Designing a minibinder against a Notoacmeibacter DUF3617 domain-containing protein

The target was a DUF3617 domain-containing protein from Notoacmeibacter sp.

Target sequence: MRTALLLLAFCLSSPALAQMPEPSPLLAAIVPVEPEARACFARVYDAAHLKTHPHQTVTGMEFRLTWHVFEQEGNEPFGDYMFQMRVDRRGAKKQAHGTGPCMERDGKAFCGIECDGGGVFLKPREDGALLVSFDDMWGIRLSESCDGDEEDEDAAVPLKPGRDDRSFRLERLPDGQCPAYEDWDK

Starting binder sequence: KFSYEEKVDALIRFLRRFVSKLQKYKKKKGDGNSSPRNPPEFLEKFEELIETNDVNDPDFFDKTLEAMKPFFDDEDFKIFRKYFRKFYRMYLPR

Predicted structure:
Amino acid sequence: MRTALLLLAFCLSSPALAQMPEPSPLLAAIVPVEPEARACFARVYDAAHLKTHPHQTVTGMEFRLTWHVFEQEGNEPFGDYMFQMRVDRRGAKKQAHGTGPCMERDGKAFCGIECDGGGVFLKPREDGALLVSFDDMWGIRLSESCDGDEEDEDAAVPLKPGRDDRSFRLERLPDGQCPAYEDWDK
Amino acid sequence: KFSYEEKVDALIRFLRRFVSKLQKYKKKKGDGNSSPRNPPEFLEKFEELIETNDVNDPDFFDKTLEAMKPFFDDEDFKIFRKYFRKFYRMYLPR
């Protein structure tokens, strides 16, 4: 006697295995939680500003925040906030680069360089600008190398908060000037 | 400074990103072997370690490495250990 098997979908819930933290509302206020949603911000400091801020070493900054979906074989895709940034400095011929995850830290939006690299805090402004501030304790460890070899100590560029080098106001770029996550370095 | 909850969140997110990056790396090299082996079980094991241990315990790093080692070939385990150590050190008291 075969009874029609009503394999009800019990155990559809796997609550112990779905411990994914919820996306930060602070980061979602800058970039919505939608696949490959992104926002780009930039600033170039002019000569007049730099003349009145002689201890400022940062002469330009580009910053992108993306909700990026990491594809995985055997698991559900994983979405996370990722940042990418470039920094121009006085007397340097090459930009310094950084990338890493963003998260909520102590009630604030934070983006960090993985592997002990410090990071930046983000504060959106009402006019759409972004305030980017170095971590007071660690600053941020960037690199002049774009190939992802994070062990190249000769390419390392540590930036720390200092006189005139603590916080940077960036203007939001038009969406057409914000490249996709995979095309940042292009 | 990170709260305990922030440390746990960061560790989970790191591991998920690492799996994706390692799989992409292995595909680029033409290696057909899954790494880590059994990705769902790998992630489940890590979540179990977090649930049953204090991530601030001095032994947590080594305990995690021993528990996760069976999911990798030796070469891939060296990659995992290298990046996990660097990442985990960010959350240690100095």
């Amino acid at each position: 006697m075969r009874t029609a098997l009503l394999l009800l979908a019990f155990c559809l819930s796997s609550p112990a295995l779905a411990q994914m933290p919820e996306p930060s509302p602070l980061l979602a206020a800058i970039v919505p939680v939608e696949p490959e949603a992104r926002a780009c911000f930039a600033r170039v400091y002019d000569a007049a500003h730099l003349k009145t801020h002689p201890h400022q070493t940062v002469t330009g900054m580009e910053f992108r925040l993306t909700w990026h979906v990491f594809e995985q074989e055997g698991n559900e895709p994983f979405g996370d906030y990722m940042f990418q940034m470039r920094v121009d400095r006085r007397g340097a011929k090459k930009q310094a680069h950084g990338t890493g995850p963003c998260m909520e830290r102590d009630g604030k939006a934070f983006c960090g360089i993985e592997c002990d690299g410090g990071g930046v805090f983000l504060k959106p402004r009402e006019d759409g600008a972004l305030l980017v501030s170095f971590d007071d304790m660690w600053g941020i460890r960037l690199s002049e190398s774009c190939d992802g070899d994070e062990e190249d100590e000769d390419a390392a560029v540590p930036l720390k908060p200092g006189r005139d080098d603590r916080s940077f106001r960036l203007e939001r770029l038009p969406d057409g000037q914000c490249p996709a996550y995979e095309d940042w370095d292009k | 400074k990170f709260s305990y909850e922030e440390k746990v969140d960061a560790l989970i997110r790191f591991l998920r990103r690492f799996v994706s990056k390692l799989q992409k790396y292995k595909k680029k090299k033409g290696d057909g072997n899954s790494s880590p082996r059994n990705p769902p079980e790998f992630l489940e094991k890590f979540e179990e370690l977090i649930e049953t241990n204090d991530v601030n315990d001095p032994d947590f790093f080594d305990k995690t490495l021993e528990a996760m080692k069976p999911f990798f070939d030796d070469e891939d385990f060296k990659i995992f250990r290298k990046y996990f150590r660097k990442f985990y050190r960010m959350y240690l008291p100095r």

All structures and binding effects described here were computed, not measured, and however plausible they remain predictions.

The first design, Arg16Tyr in the binder's helix 1, ranked level with the start in silico. Tyrosine kept arginine's packing against target Met20 and Phe78 but lost its hydrogen bond to the target's Glu76 backbone, suggesting that bulk mattered more here than charge.

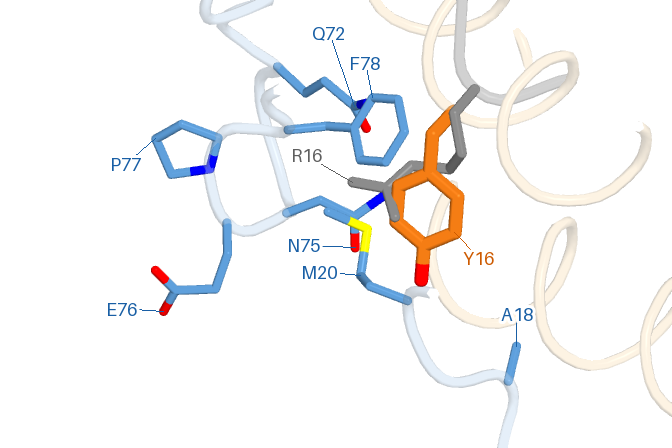
Arg16Tyr near target Met20, Glu76 and Phe78, with the old side chain gray, the new one orange and target residues blue. Here and below, any dashes link polar atoms that lie close in one sampled model; some don't hold up in repeat predictions, and the text doesn't count them.

Glu6His+Arg16Val underperformed the start in silico. His6 made no lasting contact, and Val16 still reached target Phe78 but lost Met20 and the hydrogen bonds to Gln72 and Glu76. Valine was probably too short, although the paired swap left the cause uncertain.

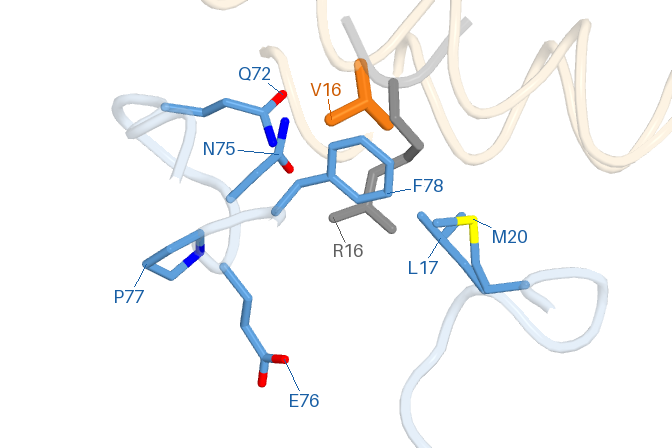
Arg16Val near target Met20, Gln72, Glu76 and Phe78.

Arg94Gln was computed to be neutral. Neither side chain at the binder's C-terminus held on to the target.

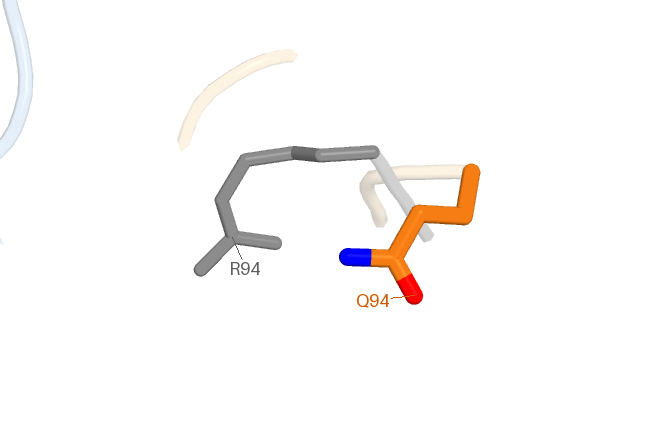
Arg94Gln, with the old binder laid onto the new pose and no target residue close enough to draw.

Arg17Asp+Lys21Gln was computed to be strongly unfavorable. In helix 1, Arg17 had lain against target Phe70, Phe78, Met82 and Pro101 and formed salt bridges with Asp80 and Glu114, while Lys21 only grazed Phe70. The variant could not be placed reliably, so its contacts were unknown. A short, negative aspartate facing those acids was the likeliest problem, though it was not tested alone.

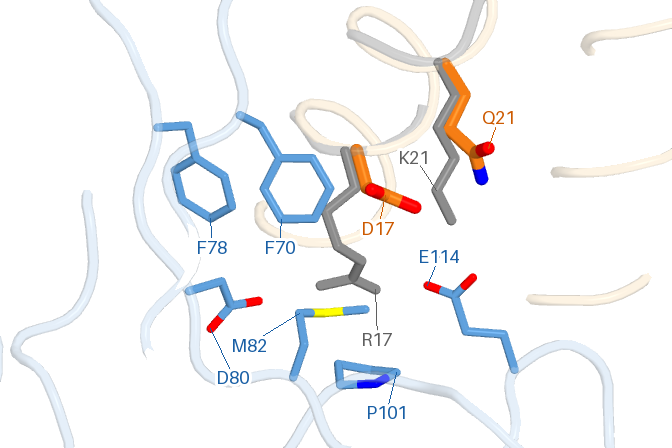
Arg17Asp+Lys21Gln laid onto the earlier pose, near target Phe70, Phe78, Asp80 and Glu114.

Phe2Tyr+Glu51Tyr made no clear difference in silico. Tyr2, in the binder's N-terminal loop, rested on target Arg105 as phenylalanine had, and position 51 in helix 2 stayed clear of the target.

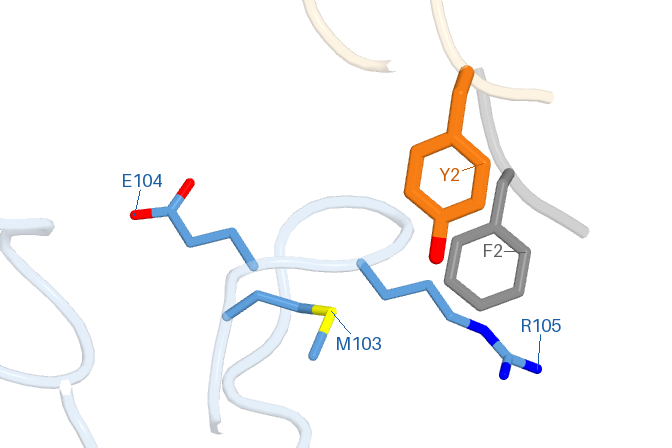
Phe2Tyr near target Met103, Glu104 and Arg105.

With Glu6Val, the computed ranking was essentially unchanged. Glu6 in helix 1 had only brushed target Glu104, Arg105 and Asp106, so little was lost when valine failed to engage them.

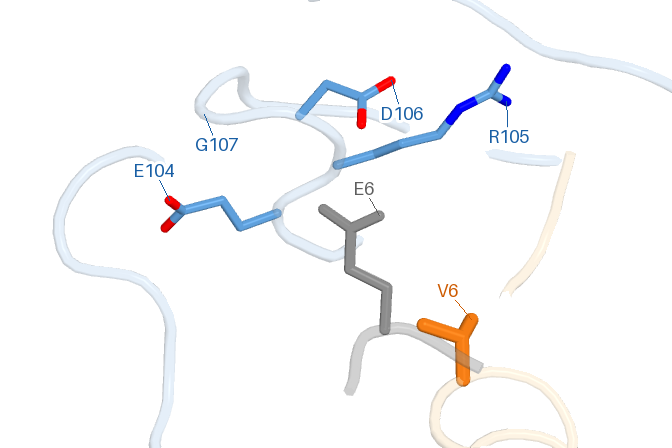
Glu6Val near target Glu104, Arg105 and Asp106.

Lys1Gly+Pro40Arg outperformed the start in silico and became the best design so far. Pro40 in helix 2 had leaned on target Gly74, whereas arginine formed a salt bridge with Glu76 in the same loop. Gly1 lay loosely by target Arg105 and Asp106, and binder Pro39 gained a backbone hydrogen bond to target Asn75. The new charge pair plausibly helped, as might removing a lysine near Arg105, but the effects were not separated.

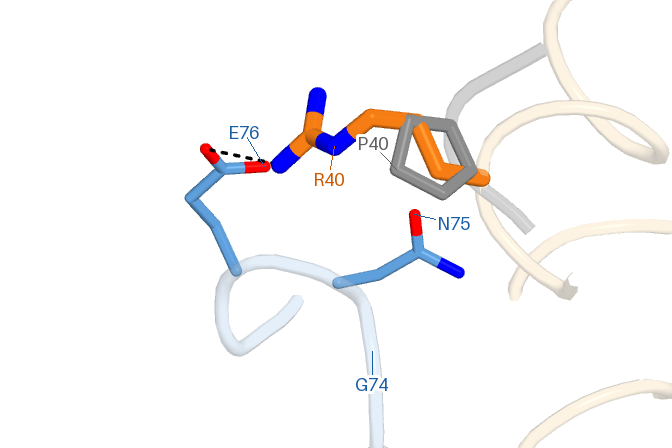
Pro40Arg near target Gly74, Asn75 and Glu76.

Ser20Val was computed to be favorable and was carried forward. Serine in helix 1 had touched target Phe70 and Gln72 and hydrogen-bonded to the Glu71 backbone. Valine gave up that bond but extended the packing to target Phe78, and binder Arg16 gained a side-chain hydrogen bond to target Gln72. A nonpolar, branched side chain apparently suited this aromatic patch better than a hydroxyl.

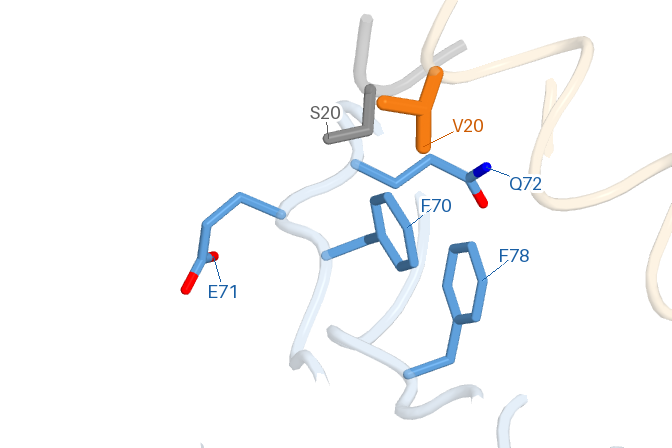
Ser20Val near target Phe70, Glu71, Gln72 and Phe78.

Phe87Arg+Met90Phe, both in helix 4, tied with the best design so far in silico. Phe87 had skimmed target Cys115, and arginine instead lay against Glu114 without a salt bridge. Phe90 kept methionine's contact with target Phe110 but lost Cys115 and Gly118, so gains and losses may have canceled.

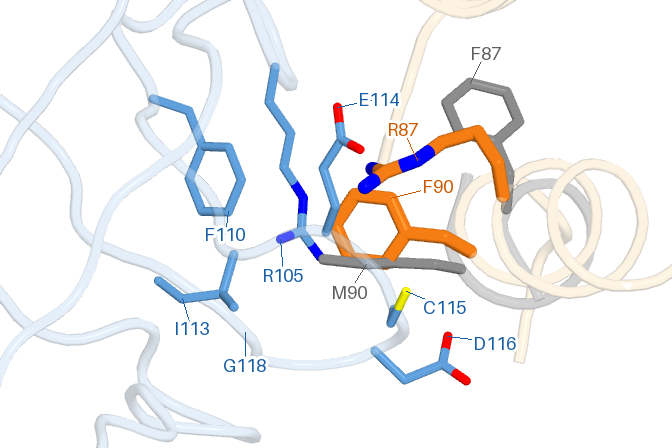
Phe87Arg+Met90Phe near target Phe110, Glu114, Cys115 and Gly118.

Arg94Asn had no appreciable predicted effect. Arginine's fleeting contact with target Trp138 disappeared, evidently at little cost.

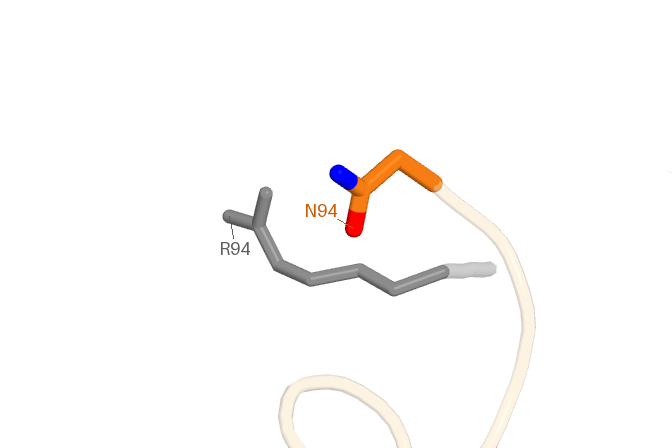
Arg94Asn, with the old binder laid onto the new pose and no target residue close enough to draw.

Arg16Phe+Pro39Val ranked neither better nor worse in silico. Phenylalanine lost arginine's hydrogen bonds to target Gln72 and Glu76 but kept Met20 and Phe78 and added Ala18 and Gln19. Val39 in helix 2, like proline, sat loosely by the target's Glu73 to Asn75. As with tyrosine, a large ring seemed an adequate substitute at position 16.

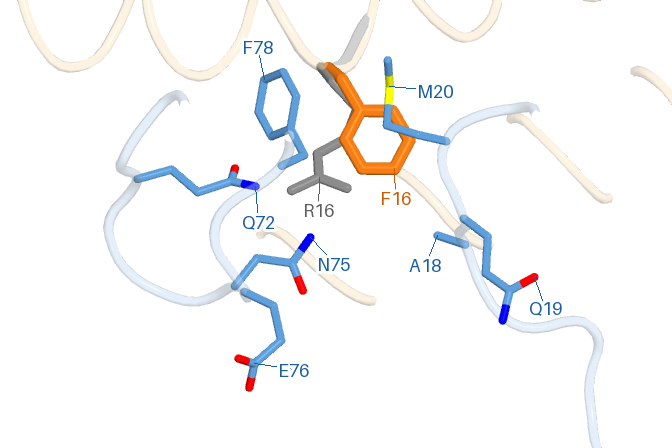
Arg16Phe near target Ala18, Gln19, Met20 and Phe78.

Leu43Pro+Glu47Gln in helix 2 was also computed to be neutral. Position 43 traded target Asn75 for Ala18, and Gln47, like glutamate, remained at the fringe near target Gln19. Proline often strains a helix, but no net penalty appeared.

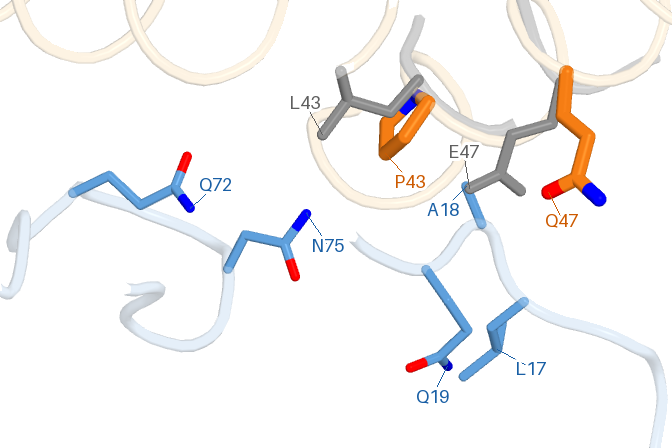
Leu43Pro+Glu47Gln near target Ala18, Gln19 and Asn75.

Glu47Val+Arg89Tyr ranked better in silico, and both swaps were kept. Their own contacts did not explain this: Val47 merely grazed target Ala18, and Tyr89 in helix 4 lost arginine's salt bridge to target Asp116 without replacing it. Nearby, binder Met90 gained packing on target Asp116 and binder Tyr91 on target Gly112, so helix 4 may have settled more closely.

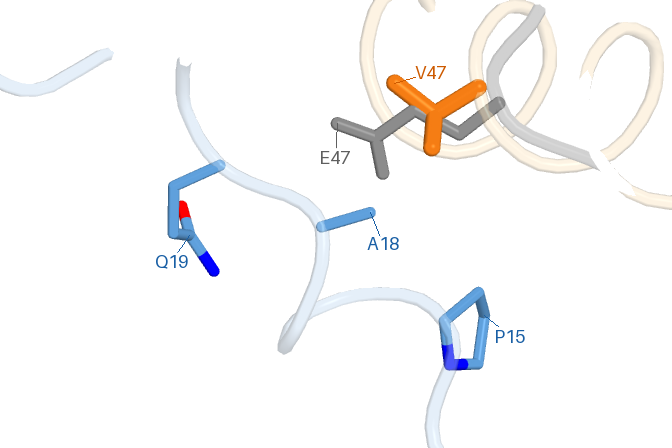
Glu47Val near target Pro15, Ala18 and Gln19.

Met90Phe+Arg94Asn roughly matched the best design so far in silico. Met90's packing on target Asp116 loosened with phenylalanine. Asn94 lost the contact that arginine now made with target Trp138 but kept the backbone hydrogen bond to Arg105, which needs no particular side chain.

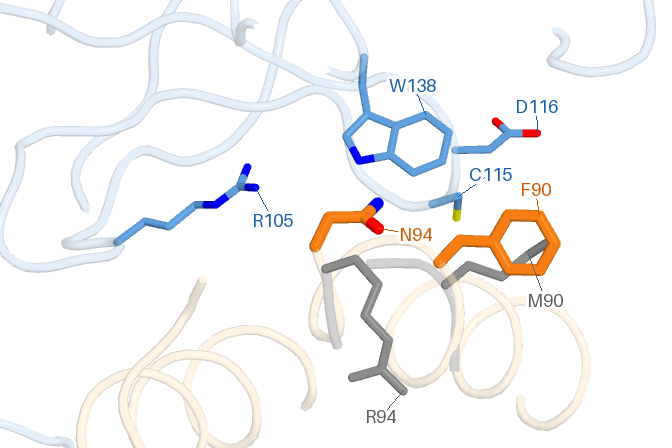
Met90Phe+Arg94Asn near target Arg105, Cys115, Asp116 and Trp138.

Glu6Leu+Leu43Asn ranked worse in silico. By this stage Glu6, despite the nearby negative charge of target Glu104, was hydrogen-bonded to the backbone of Asp106 and Gly107, which leucine's side chain could not do. Position 43 stayed marginal near target Asn75, while binder Arg13 lost its bonds to the target's Pro21 and Gly79 backbone. Glu6 may have become useful only after the earlier, neutral valine swap, but Asn43 could also have contributed.

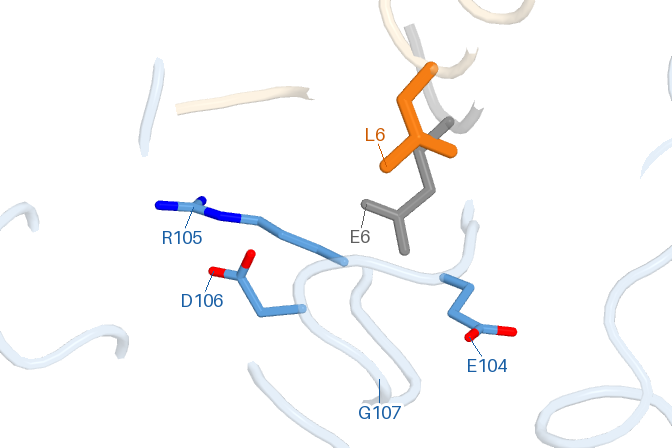
Glu6Leu near target Glu104, Arg105, Asp106 and Gly107.

Ile50Ala+Tyr89Arg was computed to be unfavorable. Neither position engaged the target before or after, and the restored Arg89 did not recover its salt bridge. Binder Tyr91 lost target Gly112 and Glu114, hinting that Tyr89 had helped indirectly, although shrinking Ile50 in helix 2 might instead have disturbed the binder's own packing.

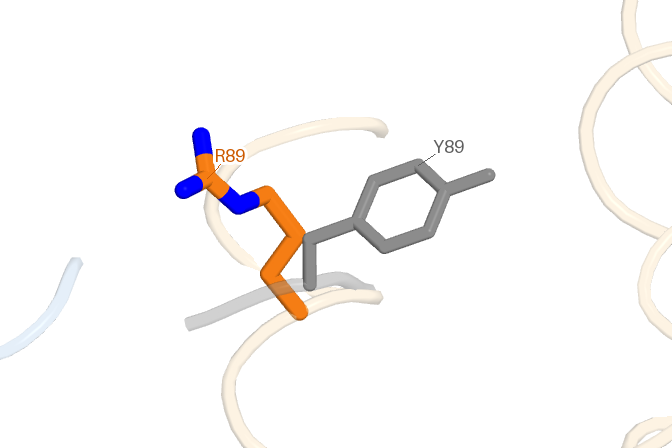
Tyr89Arg, with no target residue close enough to draw.

The best design overall carried Lys1Gly+Ser20Val+Pro40Arg+Glu47Val+Arg89Tyr. It ranked far better than the start in silico, with a confidently predicted interface.

Final binder sequence: GFSYEEKVDALIRFLRRFVVKLQKYKKKKGDGNSSPRNPREFLEKFVELIETNDVNDPDFFDKTLEAMKPFFDDEDFKIFRKYFRKFYYMYLPR

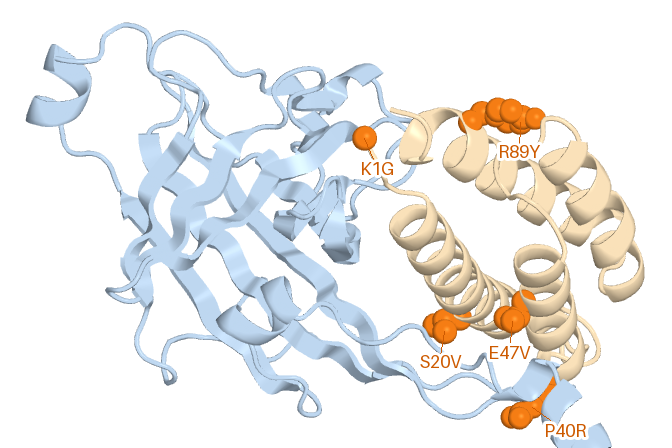
The final complex, with the target pale blue, the binder pale orange and side chains that differ from the start as orange spheres.

Overall, the predictions favored an interface carried by helix 1, with long, positive side chains facing the target's acids: Arg13 at Asp80, Arg17 at Asp80 and Glu114, and Lys21 at Glu114. They also favored a small nonpolar residue at binder position 20 against target Phe70 and Phe78, and a large one, arginine or aromatic, at position 16 against target Met20 and Phe78. Around that core, the preferred model placed binder Arg40 at target Glu76, Glu6 at the target's Asp106 and Gly107 backbone, and Tyr91 along the target's Gly112 to Cys115. Gly1, Val47 and Tyr89 came with predicted gains but, like Arg40, were never tested singly, and position 94 tolerated shorter polar residues. On the evidence of paired swaps, the predictions argued most strongly against an acid at position 17, and more tentatively against a short side chain at 16 or removing Glu6 once its hydrogen bonds had formed.